# Shaping a nanobody against a FeoA domain protein

The target is a FeoA domain protein from Bacillota: MPLTMAKAGERNLIKRVTGKDEVRRFLASLGFVEGESVTVVSEIAGNMILNIKDTRVALDKSMANRIMI

The starting binder is a 124-residue nanobody: EVQLVESGGGLVQPGGSLRLSCAASRFTFAFHRMYWVRQAPGKGLEWVSEISSDGDETKYPDSVKGRFTISRDNAKNTLYLQMNSLRPEDTAVYYCAALIVDTDDPSGRPTFYRGQGTLVTVSS

Folding the sequences together gives this model.
Amino acid sequence: MPLTMAKAGERNLIKRVTGKDEVRRFLASLGFVEGESVTVVSEIAGNMILNIKDTRVALDKSMANRIMI
Amino acid sequence: EVQLVESGGGLVQPGGSLRLSCAASRFTFAFHRMYWVRQAPGKGLEWVSEISSDGDETKYPDSVKGRFTISRDNAKNTLYLQMNSLRPEDTAVYYCAALIVDTDDPSGRPTFYRGQGTLVTVSS
């Protein structure tokens, strides 16, 4: 399912990242790769605040929809 | 650090048009939802528009809907606001903004960054 459907506070494993090659490469550079753990921290004004590799990242919801868990 | 620079403000007659620009740098513009907000003299900040990172979702309050159009050019790291059918009540300082988590901040607190603003005056 897309990461945008995950409950806040739950730890999820990334199954794949979809989209164009440049999008996938950028998300991979932040740690969003298959097998990596991600947690939704909160949602603020259409942005998702995520914890990945002990780092918080703000992604627009349309970008977070590319991350499948 | 995040940099946002607004431009294109000026004096325009009621019914006129202006296009505002916002040059963004020092963050990944293409992956962030962007906003226009404004502050009229003696008033608080008012949300004016927002656009998703890919440009496919736009939102407006009723006060500007049908008159203002937000757009972005991710290749140029630039946000735009096309303002048509301007009214005296649209007079304000206009800011572009984004919600960004500073990766150097261990608390991970999201912060709205905005520029210095550009003044739009609508008057005969």

The site on the target includes helical residues (Glu22, Val23, Phe26, Lys61 to Met63, Arg66), strand residues (Ile44, Asn47, Ile49, Arg56 to Ala58, Asp60) and a loop at Ala45 and Gly46. Numbering runs sequentially along each chain, not by an antibody scheme.

Nothing here is measured; structures and binding effects alike are computational predictions. Each binder mutant is made from, and compared with, the baseline, meaning the best design so far.

## 1. Position 50 in CDR2

Q: Say whether p.Glu50Met raises predicted binding.

A: It doesn't; it lowers it. An acid gives way to a flexible hydrophobic side chain, but neither design docks reliably, so no contacts can explain the result. The starting design remains the baseline.

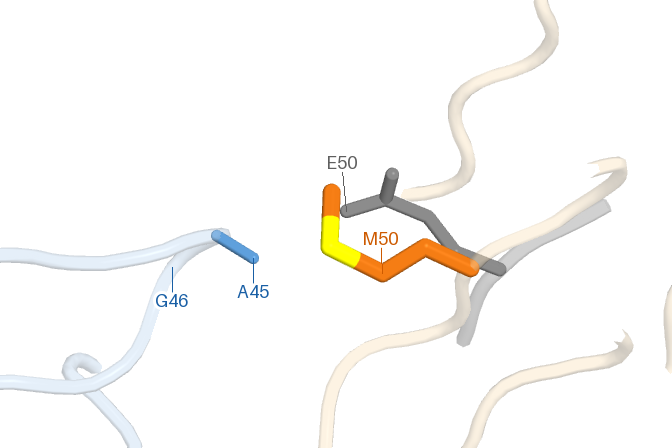
Close-up of p.Glu50Met, with the old side chain gray, the new one orange, and target Ala45 and Gly46 blue. The close-ups each come from a single predicted structure, whose polar contacts are dashed; the text follows the consensus of the predictions, so the two can differ.

## 2. Position 53 in CDR2

Q: Does p.Ser53Phe weaken the interaction with the target?

A: No, the predicted interaction tightens. A defined binding mode emerges, with Phe53 lying against target Val23, Asp60, Ser62 and Met63 and making a backbone hydrogen bond to Asp60. The ring probably supplies a hydrophobic anchor that a small, polar serine cannot. The mutation is kept.

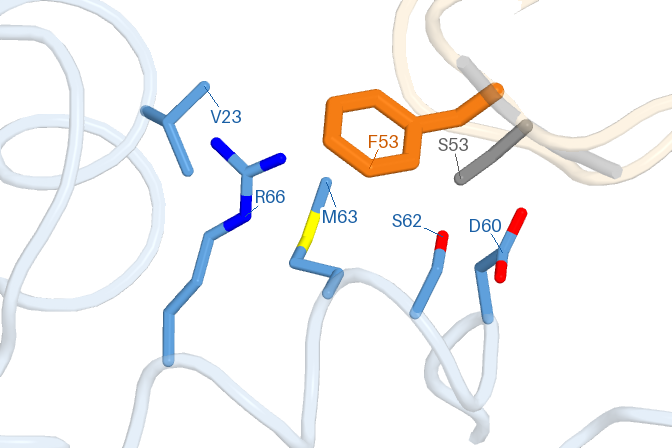
The p.Ser53Phe mutation with target Val23, Asp60, Ser62, Met63 and Arg66.

## 3. Position 99 in CDR3

Q: Is p.Leu99Phe deleterious to binding?

A: Yes, it is predicted to be. Leu99 rests against target Ile44 and Asn47, whereas the mutant has no dependable placement. The larger, rigid ring may not fit beside these strand residues. Leucine stays.

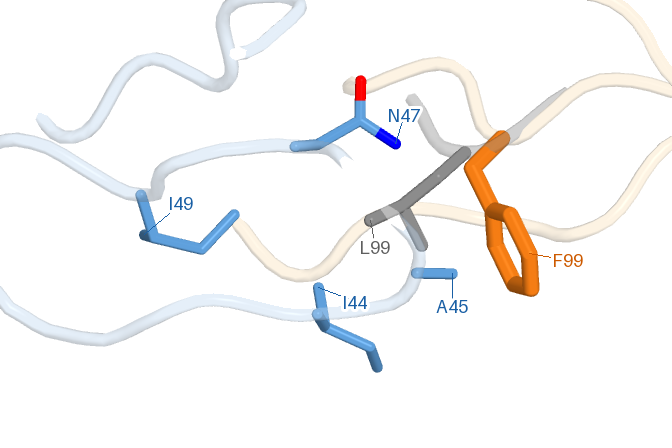
The p.Leu99Phe mutation with target Ile44, Ala45, Asn47 and Ile49.

## 4. Position 53 in CDR2

Q: Does the p.Phe53Tyr mutant retain less affinity than the baseline?

A: No, its computed affinity is about the same. Tyrosine keeps the contacts with target Asp60, Ser62 and Met63, loses Val23 and gains a hydrogen bond to Arg66. The polar gain may offset the hydrophobic loss. The baseline keeps Phe53.

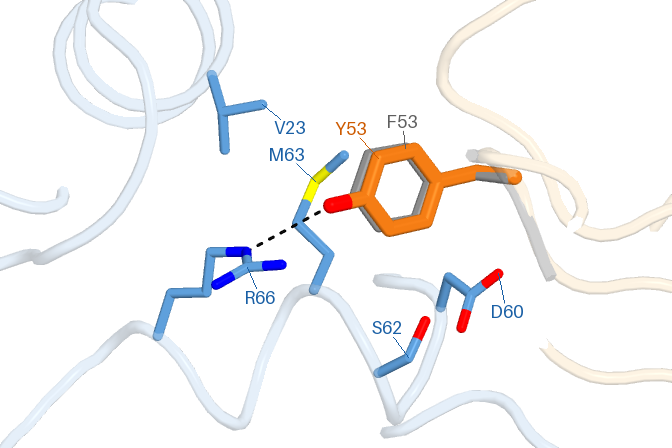
The p.Phe53Tyr mutation with target Val23, Asp60, Ser62, Met63 and Arg66.

## 5. Position 50 in CDR2

Q: In the model, does p.Glu50Thr tighten or loosen the complex?

A: Neither; modelled binding is essentially unchanged. Glu50 only grazes target Ala45 and Gly46, and threonine makes no lasting contact, so there seems little to lose. Glu50 remains.

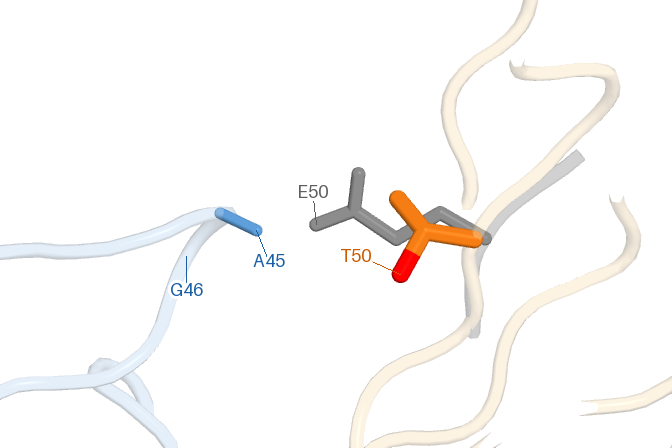
The p.Glu50Thr mutation with target Ala45 and Gly46.

## 6. Position 33 in CDR1

Q: Say whether p.Arg33His raises binding.

A: It doesn't; predicted binding falls sharply. Arg33 touches target Gly46 and Asp60, hydrogen bonding to the glycine backbone and forming a salt bridge with the aspartate. With histidine, the docking becomes uncertain, plausibly because a shorter, mostly neutral side chain cannot sustain that bridge. Arg33 stays.

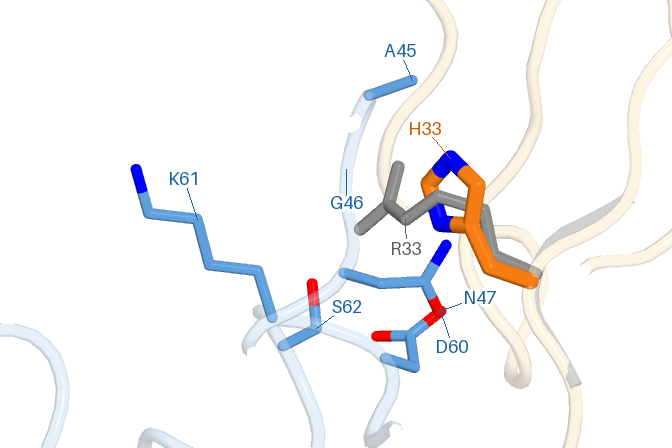
The p.Arg33His mutation with target residues including Gly46 and Asp60.

## 7. Position 30 in CDR1

Q: Does p.Ala30Arg weaken the interaction?

A: No, the modelled interaction tightens. Alanine has no stable partner, while the long, positive arginine forms a salt bridge with target Glu22. Binder Phe31 also comes into contact with Glu22, so the benefit may extend along the loop. Arg30 joins the baseline.

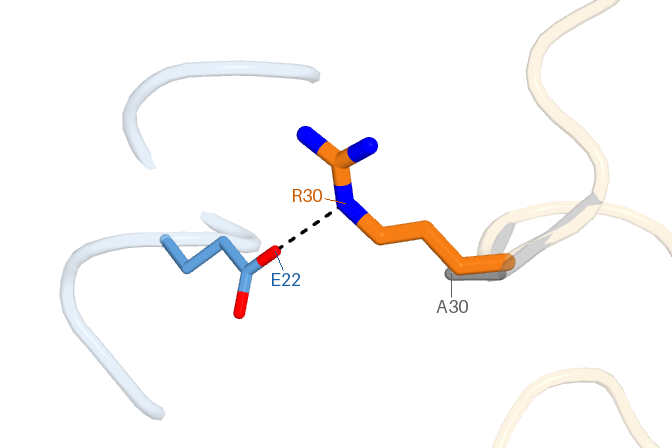
The p.Ala30Arg mutation with target Glu22.

## 8. Positions 28 in CDR1 and 101 in CDR3

Q: Are p.Thr28Pro and p.Val101Ile together deleterious to binding?

A: No; the pair is predicted to be advantageous. Thr28 only brushes target Phe26, and proline has no persistent contact. Ile101 keeps valine's contacts with target Val57 and Ala58 and adds Arg56. Proline might stiffen its loop, and isoleucine might cover the strand better, but neither can be credited alone. Both are carried forward.

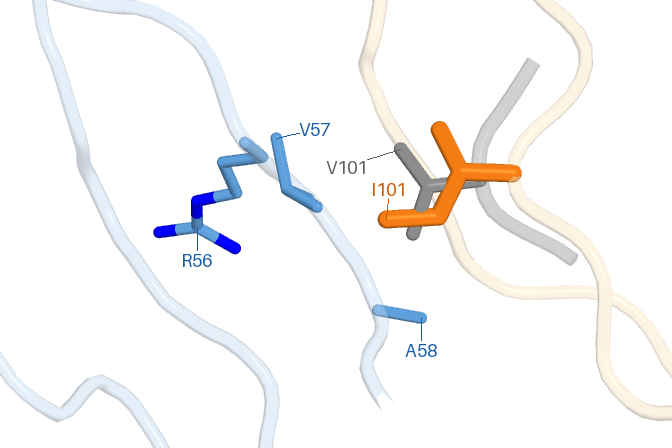
The p.Val101Ile mutation with target Arg56, Val57 and Ala58.

## 9. Position 101 in CDR3

Q: Does the p.Ile101Leu mutant retain less affinity than the baseline?

A: Yes, it is predicted to retain less. Leucine holds on to target Val57 but loses Arg56 and Ala58. New hydrogen bonds from binder Arg33 and Glu57 to target Ser62 apparently fail to compensate. Branching close to the backbone, shared by valine and isoleucine, may suit this strand. Ile101 stays.

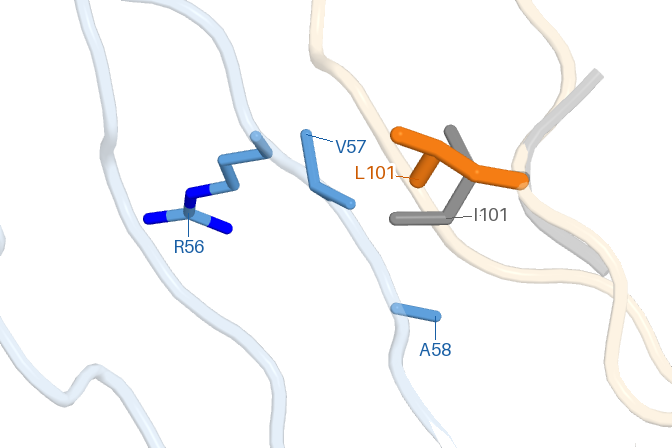
The p.Ile101Leu mutation with target Arg56, Val57 and Ala58.

## 10. Position 33 in CDR1

Q: In the model, does p.Arg33Ser tighten or loosen the complex?

A: It greatly loosens the modelled complex, and no reliable arrangement remains. Serine is uncharged and probably too short to replace arginine's links to target Gly46 and Asp60, echoing the histidine result. The baseline is unchanged.

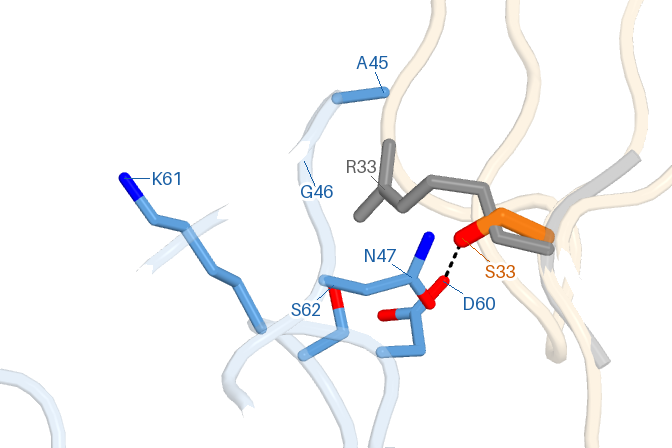
The p.Arg33Ser mutation with target residues including Gly46 and Asp60.

## 11. Position 54 in CDR2

Q: Say whether p.Asp54Tyr raises binding.

A: It doesn't; it lowers computed binding. Asp54 forms a salt bridge with target Arg66, while tyrosine finds no consistent partner. Although a ring works next door at binder position 53, charge appears to matter more here. Asp54 is retained.

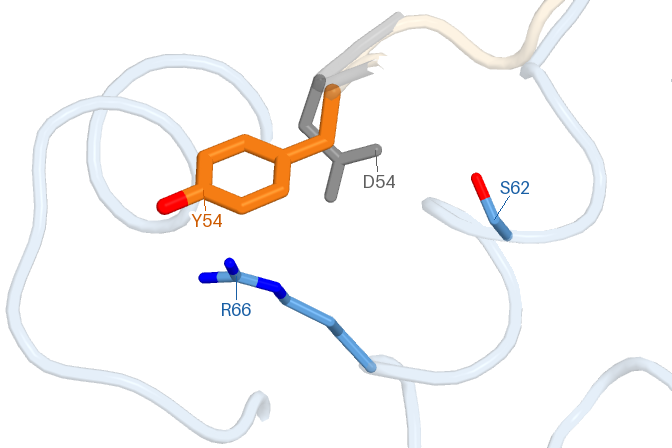
The p.Asp54Tyr mutation with target Ser62 and Arg66.

## 12. Position 112 in CDR3

Q: Does p.Phe112Tyr weaken the interaction?

A: Yes, it greatly weakens the predicted interaction. Phe112 sits against target Ala45, but tyrosine merely skims Ile44 and Ala45. Elsewhere, binder Arg30 loses its packing against target Glu22, and binder Arg33 gains a hydrogen bond to target Ser62. The added hydroxyl may be hard to accommodate, shifting the binder. Phe112 stays.

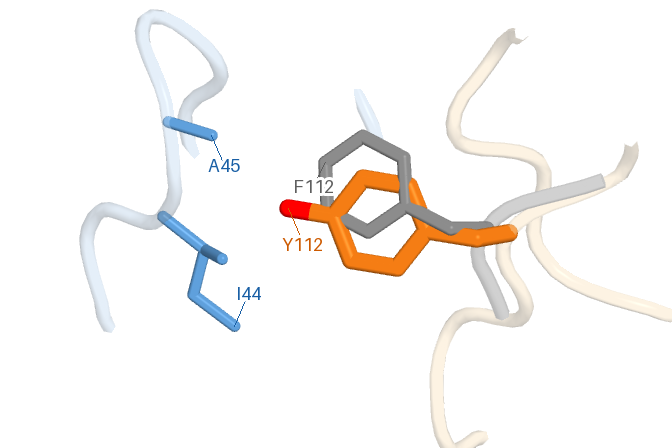
The p.Phe112Tyr mutation with target Ile44 and Ala45.

## 13. Position 53 in CDR2

Q: Is p.Phe53Ser deleterious to binding?

A: Yes, severely so in the prediction. Without the ring against target Val23, Asp60, Ser62 and Met63, the binder again lacks a well-defined position. The mutations adopted since apparently cannot replace this anchor, and Phe53 remains.

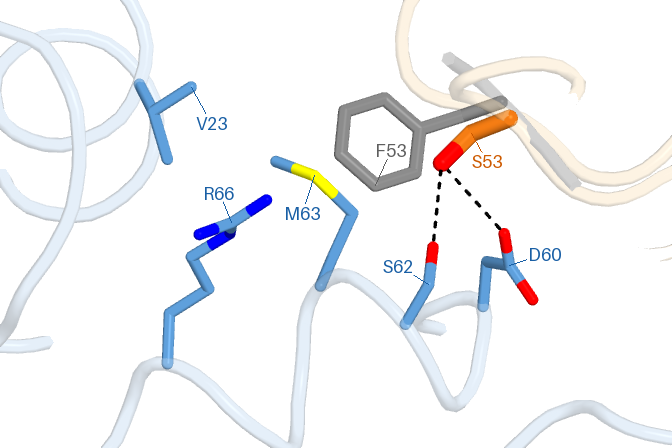
The p.Phe53Ser mutation with target Val23, Asp60, Ser62, Met63 and Arg66.

## 14. Position 31 in CDR1

Q: Does the p.Phe31Leu mutant retain less affinity than the baseline?

A: Yes, its expected affinity is far lower. Phe31 spans target Glu22, Val23, Phe26 and Met63, whereas leucine reaches only Phe26 and Met63. Binder Arg30 also stops packing against Glu22. Hydrophobicity alone seems insufficient without the breadth of the ring. Phe31 is kept.

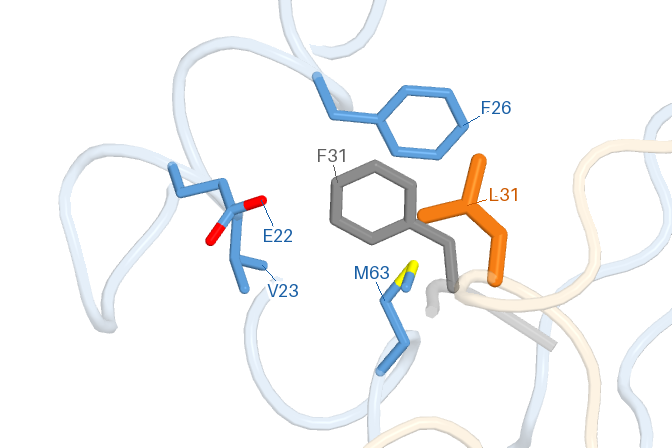
The p.Phe31Leu mutation with target Glu22, Val23, Phe26 and Met63.

## 15. Position 33 in CDR1

Q: In the model, does p.Arg33Lys tighten or loosen the complex?

A: Neither; modelled binding is about the same. Lysine still touches target Gly46 and preserves the salt bridge with Asp60. The hydrogen bond to the Gly46 backbone disappears, as does binder Arg30's packing against target Glu22. Set beside histidine and serine, this suggests that a positive charge with long reach is what matters. Arg33 stays.

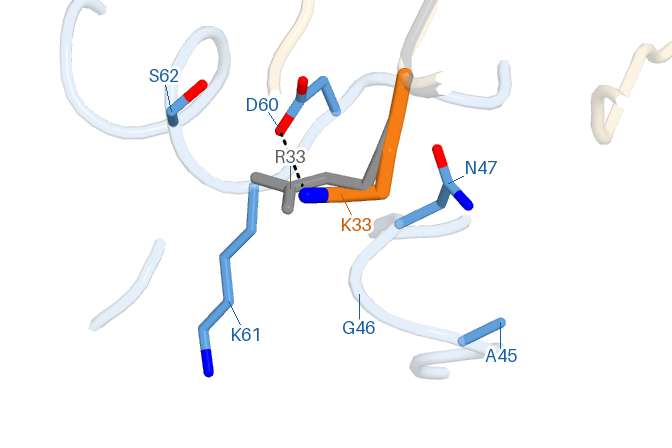
The p.Arg33Lys mutation with target residues including Gly46 and Asp60.

## 16. Position 100 in CDR3

Q: Say whether p.Ile100Leu raises predicted binding.

A: It does. Neither side chain engages the target consistently, so contacts do not explain the gain; an effect on the shape of CDR3 is only a possibility. Leu100 is adopted.

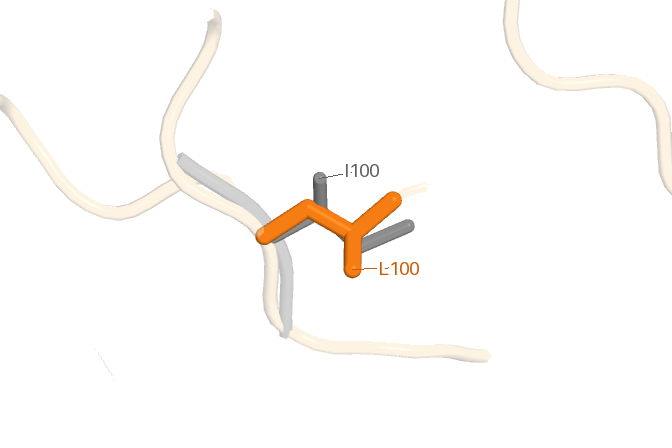
The p.Ile100Leu mutation, with no target residue near enough to be drawn.

## The resulting design

The best design overall is: EVQLVESGGGLVQPGGSLRLSCAASRFPFRFHRMYWVRQAPGKGLEWVSEISFDGDETKYPDSVKGRFTISRDNAKNTLYLQMNSLRPEDTAVYYCAALLIDTDDPSGRPTFYRGQGTLVTVSS

It carries p.Thr28Pro, p.Ala30Arg, p.Ser53Phe, p.Ile100Leu and p.Val101Ile. It is predicted to bind far better than the starting nanobody, through a confidently modelled interface.

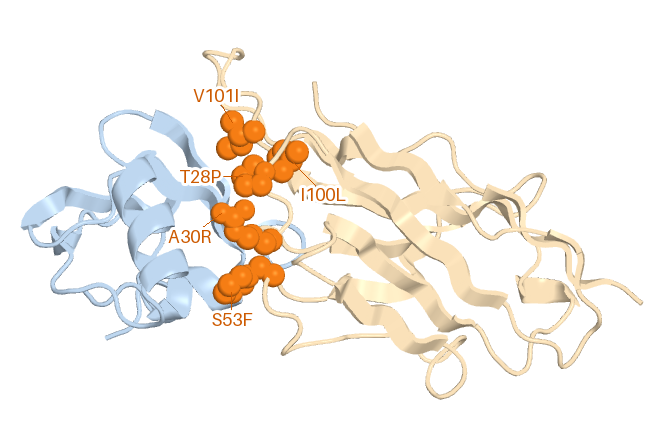
The whole final complex, with the target pale blue, the binder pale orange and the side chains that differ from the start as orange spheres.

## What this target wants from a binder

The predictions favor aromatic rings at binder positions 31 and 53, covering the helical surface around target Val23 and Met63. Phenylalanine suits both, and tyrosine does about as well at 53.

They also favor complementary charges: arginine at 30 for target Glu22, arginine or lysine at 33 for target Asp60, and aspartate at 54 for target Arg66.

Along the strands and loop, shape appears decisive. Binder Leu99 meets target Ile44 and Asn47, Ile101 covers target Arg56 to Ala58, and Phe112 rests on target Ala45. Binder Tyr35 hydrogen bonds to target Asn47 and the Ala45 backbone, and binder Pro110 contacts target Ile44 and Ile49, though no mutant tests either. Leucine is preferred at 100 without a steady contact.

The predictions argue against serine at 53, histidine or serine at 33, methionine at 50, tyrosine at 54 and phenylalanine at 99. Even conservative exchanges call for care, since leucine at 31 or 101 and tyrosine at 112 all lower predicted binding.